# Designing a minibinder against a Paracoccus HEPN domain protein

A site that mixes oily and charged groups poses a chemical problem: a binder must cover the former without burying the latter unpaired. On the MAE-28990/MAE-18760-like HEPN domain-containing protein from Paracoccus, helical leucines and phenylalanines lie beside loops bearing lysines and glutamates. All structures and binding outcomes here were computed, not measured.

Target: MTMPRANNRLPTDFAAALGHAVSGFGFLEEALKRAIFSLSLEGLGKKPDDRALAAFLQRMEEIGDDTMGTLIDQFLAQAGRARIADRKELAADLRRIRHSRNLLCHASWKVSPRKDYWHPSFLNTRGEVYPDDLSVPDLDAIHDLTLATAARIIEIMRATGIEGEWLGASGAVE

Starting binder: MIFFFFKSDDVFVIMLIDGDRVILVVFERDDNGWEPKARVVLDRDEEDEFEREFEERIKEGEDDDEDLARIIFRYFRERFGI

Backbone model:
């Protein structure tokens, strides 16, 4: 009798899809931080006084330690101030992604009676509701939504013009 | 994503380090507030050069936040003509 494999080893295709989805969450967090910075700097105006600049800096220092939930809330607040047209749709998508991220990053994976599916098991204290079992296509859909949402946030960031304006010098500007 | 801030009476610098990018935003004080003077995205070679120049000036004993803001502003004025 051979010793059983480690019971937490997933099939290669499922593990790869999970890894891509998790990588996508990291990319989205980066996009959120960059967009919050750009929108907040734009919101500062053309010539901030001492108080406005100090408040901006305090907010930016806090952003470095924020959870994804806090980053989403701050981004949506800035998008609201800037009157971003699809803010409501972004909020819905970001809420879905946050839920998926919490599930995928904290669940332990159990065998499912459904072929090619896995059960994401995790404990919470708020009236346990286990999600549906997930397949590779389900993970791919989470990844696709995450990247598409990050791309929309990057478009909003770039529309601020912060990265395209060189104030008073000729140098490396993206 | 990491922020550094350097402030003197007349120069304010925000340095944003974001993966393989360094973004600098430079303000100069006048009577009416903080005038944006420069926004620069440094590539890898420019970042390395900036780090060498910055370290050299710190070795000269200039490590107060006010002095650091002026060092960065002077570097950018010389390098990028602001």
């Amino acid at each position: 009798m051979t010793m059983p494999r480690a019971n937490n080893r997933l099939p290669t295709d499922f593990a790869a899809a999970l890894g891509h989805a998790v990588s996508g969450f990291g990319f989205l967090e980066e996009a959120l931080k960059r967009a919050i910075f750009s929108l907040s700097l734009e919101g500062l105006g053309k010539k901030p006084d001492d108080r406005a600049l100090a408040a901006f800096l305090q907010r930016m220092e806090e952003i470095g330690d924020d959870t994804m939930g806090t980053l989403i809330d701050q981004f949506l607040a800035q998008a609201g101030r800037a009157r971003i047209a699809d803010r409501k749709e972004l909020a819905a998508d970001l809420r879905r992604i946050r839920h998926s991220r919490n599930l995928l990053c904290h669940a332990s994976w159990k065998v499912s009676p459904r072929k090619d599916y896995w059960h994401p098991s995790f404990l919470n204290t708020r009236g346990e509701v286990y999600p549906d079992d997930l397949s590779v296509p389900d993970l791919d859909a989470i990844h696709d939504l995450t990247l598409a949402t990050a791309a929309r946030i990057i478009e909003i960031m770039r529309a601020t013009g912060i990265e395209g304006e060189w104030l008073g010098a000729s140098g490396a500007v993206e | 994503m990491i922020f550094f801030f350097f402030k003197s009476d007349d120069v304010f610098v925000i340095m944003l380090i974001d993966g393989d990018r360094v973004i600098l935003v430079v303000f100069e004080r006048d009577d009416n507030g903080w005038e944006p003077k420069a926004r620069v995205v440094l590539d890898r070679d420019e970042e390395d050069e900036f780090e060498r120049e910055f370290e050299e000036r710190i070795k000269e004993g200039e490590d107060d936040d006010e002095d650091l803001a002026r060092i960065i502003f002077r570097y950018f004025r010389e390098r990028f003509g602001i």

Residues are the binder's unless marked as the target's.

Step 1. E35Q removed the charge from Glu35, which formed a salt bridge from strand 4 to target Lys47. Predicted affinity fell, and the edit was dropped. No reliable binding arrangement emerged, suggesting that this charge helped position the binder.

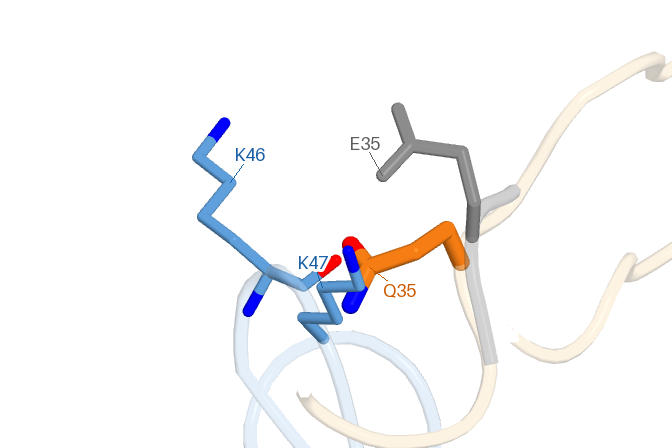
E35Q overlaid on the earlier pose near target Lys46 and Lys47, with the old side chain gray, the new orange and target residues blue. Dashes in these pictures mark polar contacts in a single prediction; the text follows the consensus of the predictions, so the two can differ.

Step 2. M1D+D18N+N32D changed Met1, which lay against target Lys33 and Arg34; Asp18, paired with that arginine; and loop residue Asn32, which grazed target Lys47. Predicted binding was about the same, so the starting design stayed. The binder shifted, Asn18 lost the salt bridge, and Asp1 sat near like-charged target Glu30. A new backbone hydrogen bond from Arg39 to target Gly171 may have compensated.

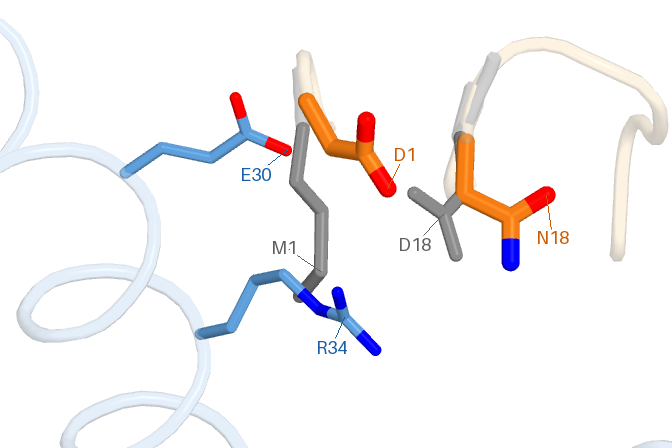
M1D+D18N near target Glu30 and Arg34, with the old binder overlaid on the new pose.

Step 3. F5Y added a hydroxyl to Phe5, which rested on target Leu57 and Glu61 from strand 1. The modelled interface improved, making this the best design so far. Tyr5 kept the leucine contact and hydrogen-bonded to the glutamate. A ring with a polar tip probably suited this boundary between oily and charged surfaces.

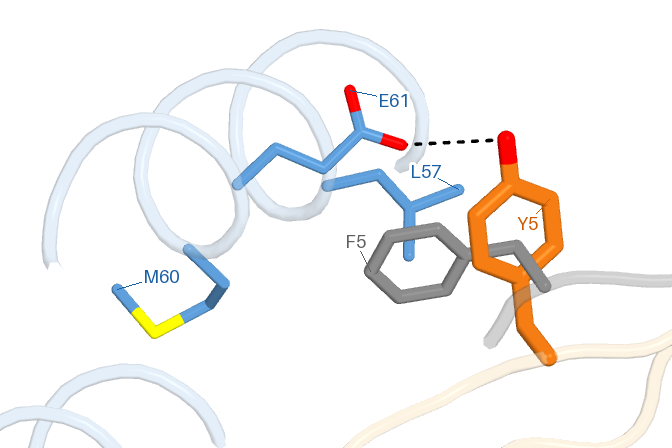
F5Y beside target Leu57, Met60 and Glu61.

Step 4. R21Y replaced Arg21 on strand 3, the salt-bridge partner of target Glu163. Predicted affinity held level, and the edit was set aside. Tyr21 found no lasting partner, so the bridge was apparently dispensable, or offset by new packing elsewhere against target Leu167.

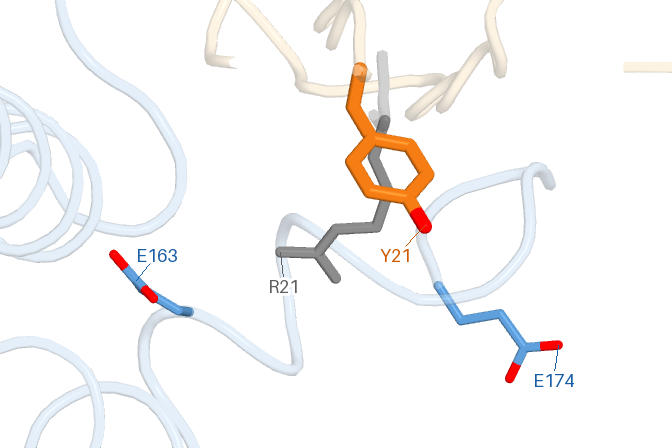
R21Y with target Glu163 and Glu174.

Step 5. F3V+F27I+E35G altered Phe3, which covered target Phe37 and Met60; Phe27, which met target Pro48; and Glu35, paired with target Lys47. The variant was predicted to bind far worse and was discarded. It could not be placed confidently. Losing the rings, the charge or both could have been responsible.

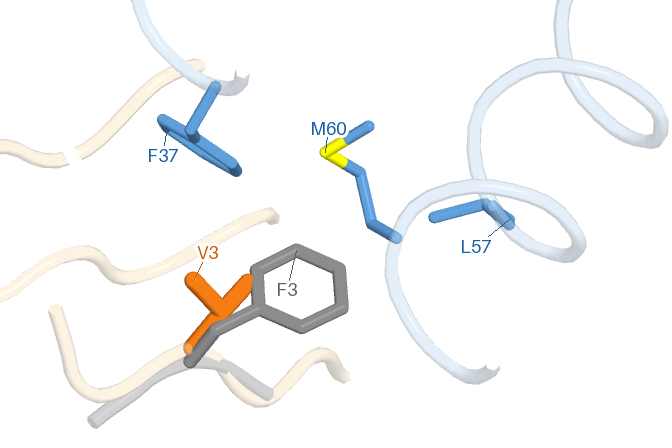
F3V overlaid on the earlier pose near target Phe37, Leu57 and Met60.

Step 6. L16V+D18A+I23V shortened side chains on strands 2 and 3 that contacted target Phe37, Arg34 and Ile162, respectively. The modelled interface was neither better nor worse, and nothing was kept. In a shifted pose, Val16 still reached target Phe37, Ala18 lost the salt bridge, and Val23 met target Trp166. Repacking seemingly absorbed the changes.

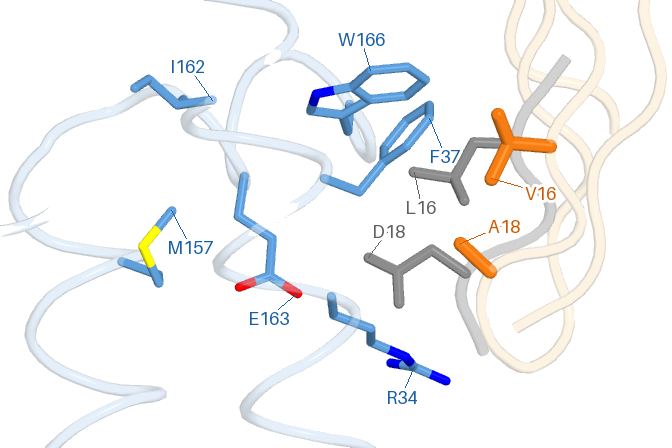
L16V+D18A among target Arg34, Phe37, Ile162 and Glu163.

Step 7. F12W+R29Y+P36I changed Phe12, against target Leu53 and Leu57; Arg29, paired with target Asp50; and Pro36, against target Lys46 and Trp166. The modelled interface deteriorated, and the edits were dropped. The binder moved, with Trp12 retaining both leucines and Ile36 bonding to the backbone of target Lys46. Tyr29 had no stable contact, making its lost salt bridge one possible cause.

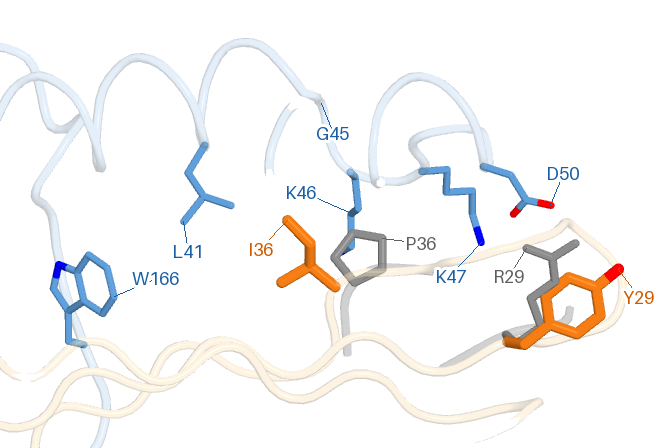
R29Y+P36I near target Lys46, Asp50 and Trp166.

Step 8. P36S put a small polar residue where Pro36 touched target Lys46 and Trp166. Predicted affinity scarcely changed, so proline stayed. The pose shifted, and Ser36 formed a backbone hydrogen bond with target Lys46, perhaps offsetting the loss of salt bridges from Asp30 and Glu35 to target Lys47.

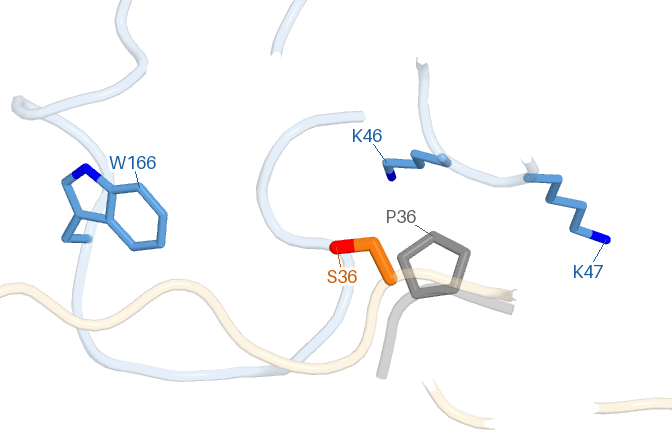
P36S beside target Lys46, Lys47 and Trp166.

Step 9. L16I+F27R+E35Q replaced residues contacting target Phe37, Pro48 and Lys47, respectively. Predicted affinity fell sharply, and the variant was rejected. No dependable pose was found. E35Q had already been unfavorable alone, and placing a charge against the target's proline may have added to the cost.

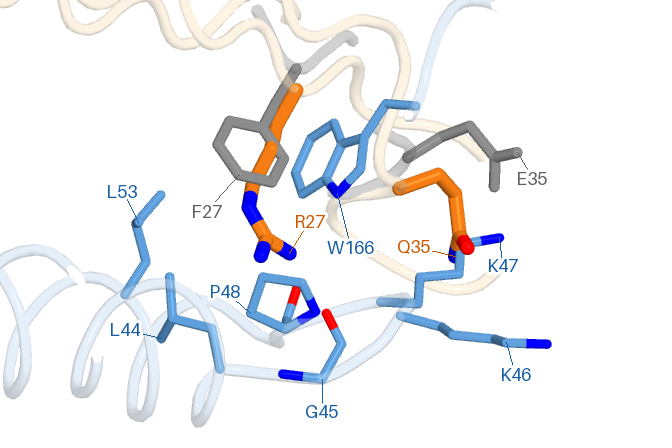
F27R+E35Q overlaid on the earlier pose near target Lys47, Pro48 and Leu53.

Step 10. I23T+R39K+V40K changed Ile23, which touched target Ile162; Arg39, which bonded to the same loop's backbone and lay against target Trp166 and Leu167; and Val40, which had no regular partner. The modelled interface improved greatly, giving a new best design so far. The binder shifted, leaving Thr23 unengaged. Lys39 packed against target Leu41 and Trp166, while Lys40 formed a salt bridge with target Glu165. The backbones of Lys37, Lys39 and Val41 hydrogen-bonded to target Gly168, Trp166 and Glu165, respectively. This pairing of strand 4 with the loop plausibly explained the gain, although no edit was tested alone.

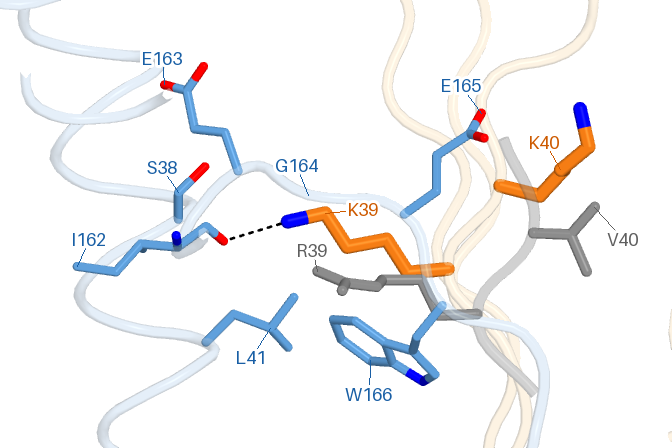
R39K+V40K with target Leu41, Ile162, Glu165 and Trp166.

Step 11. D18S neutralized Asp18, which paired with target Arg34 but lay near like-charged target Glu30. The variant was predicted to bind about equally well and was not adopted. Ser18 hydrogen-bonded to the glutamate and still touched the arginine, probably trading lost attraction for reduced repulsion.

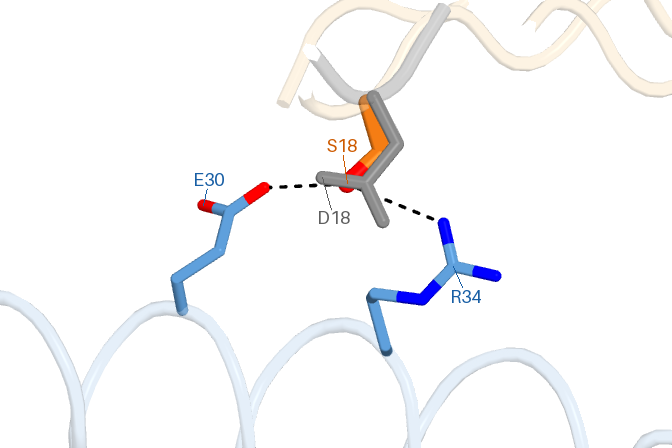
D18S beside target Glu30 and Arg34.

Step 12. I14L+E35Y+K37N altered Ile14, seated against target Phe37, Phe56 and Leu57; Glu35, now only brushing target Lys47; and Lys37, backbone-bonded to target Gly168. Predicted affinity fell steeply, and the edits were discarded. With no trustworthy pose, the cause remained unclear, though altered branching at position 14 or lost charge at 35 could have contributed.

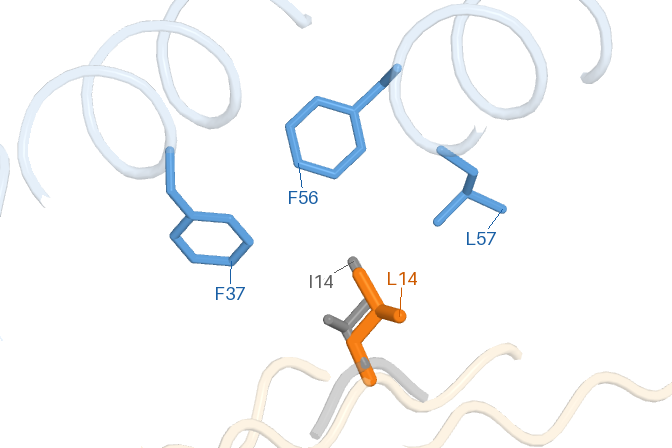
I14L overlaid on the earlier pose near target Phe37, Phe56 and Leu57.

Step 13. L16F+A38G+V41I changed Leu16, against target Phe37; Ala38, skimming target Trp166 and Leu167; and Val41, bonded to target Glu165. The modelled interface deteriorated badly, so none was retained. Phe16 additionally reached target Ile162, but the binder shifted and positions 37 and 41 lost their hydrogen bonds to the loop. The larger ring or the flexible glycine may have unseated strand 4.

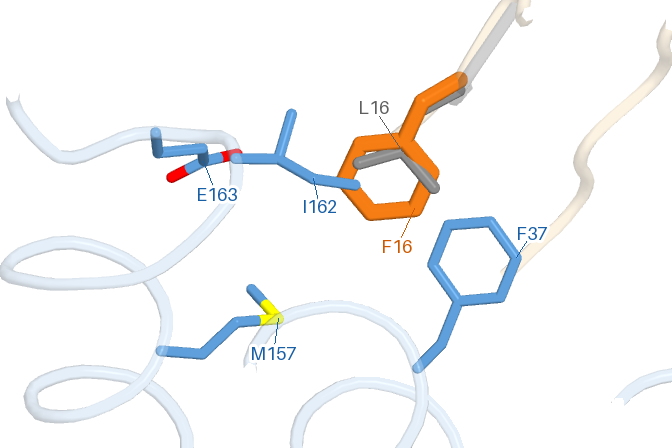
L16F near target Phe37 and Ile162, with the old binder overlaid on the new pose.

Step 14. F12V+V41I+F76L replaced Phe12, against target Leu53 and Leu57; Val41, bonded to target Glu165; and Phe76 on helix 2, which grazed target Leu167. Predicted affinity rose, and this became the best design so far. Val12 and Ile41 preserved the earlier contacts, while Leu76 made no lasting ones. Phe27 now reached target Leu53, possibly using room freed at position 12, though the edits' contributions could not be separated.

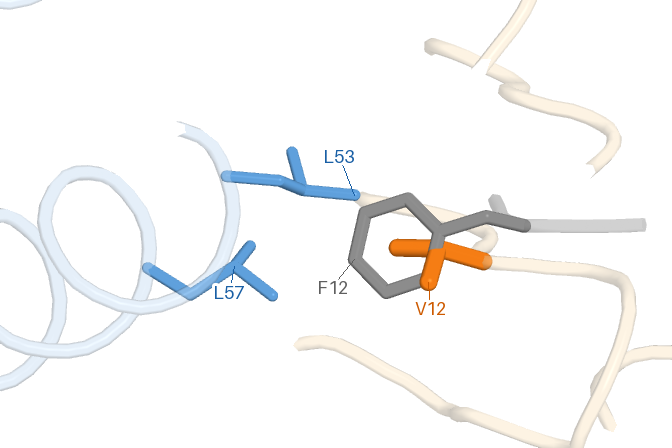
F12V beside target Leu53 and Leu57.

Step 15. Y5N+P36A+K40N changed Tyr5, against target Leu57 and Glu61; Pro36, against target Lys46 and Trp166; and Lys40, paired with target Glu165. The variant was predicted to bind worse and was dropped. Asn5 hydrogen-bonded to target Glu61 and Ala36 to the backbone of target Lys46, but Asn40 disengaged. Lost salt bridges to target Glu165 and Lys47, along with reduced packing, probably outweighed those bonds.

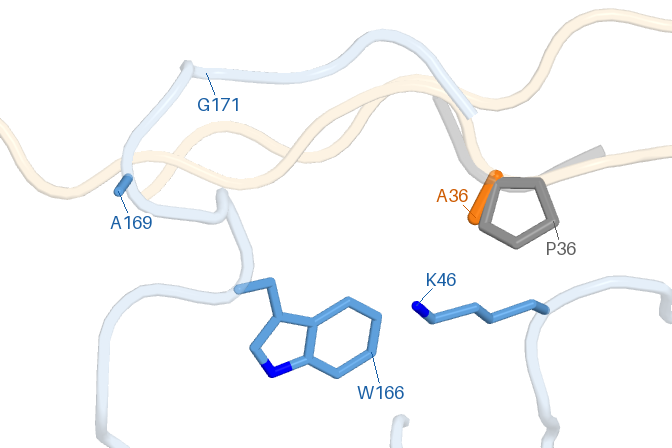
P36A near target Lys46 and Trp166.

The best design overall came from step 14. It carried F5Y+F12V+I23T+R39K+V40K+V41I+F76L and was predicted to bind far better than the start, with a confidently modelled interface.

Final binder: MIFFYFKSDDVVVIMLIDGDRVTLVVFERDDNGWEPKAKKILDRDEEDEFEREFEERIKEGEDDDEDLARIIFRYLRERFGI

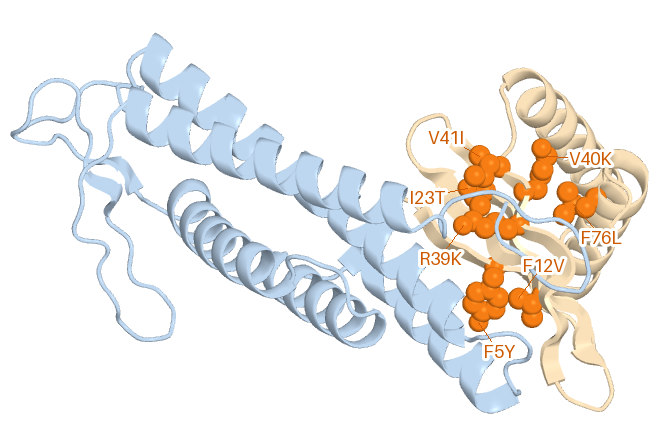
The final complex, with the target pale blue, the binder pale orange and side chains that differ from the start as orange spheres.

The predictions favored a hydrophobic sheet face over target Phe37, Leu41, Leu53 and Leu57, with aromatic rings at binder positions 3 and 27, tyrosine at 5, and aliphatic side chains at 12, 14, 16 and 25. Beside it, they favored Arg29 opposite target Asp50 and an acidic residue at 35 near target Lys47. Trp34, never varied, also held that region. Along the target loop around Trp166, they favored backbone pairing with strand 4, carrying lysines at 39 and 40. Positions 18 and 21 tolerated change. The clearest thing to avoid was neutralizing Glu35. Combinations that removed the rings at 3 or 27, reshaped Ile14, or joined bulk at 16 with glycine at 38 were also disfavored, although no single edit among these could be blamed.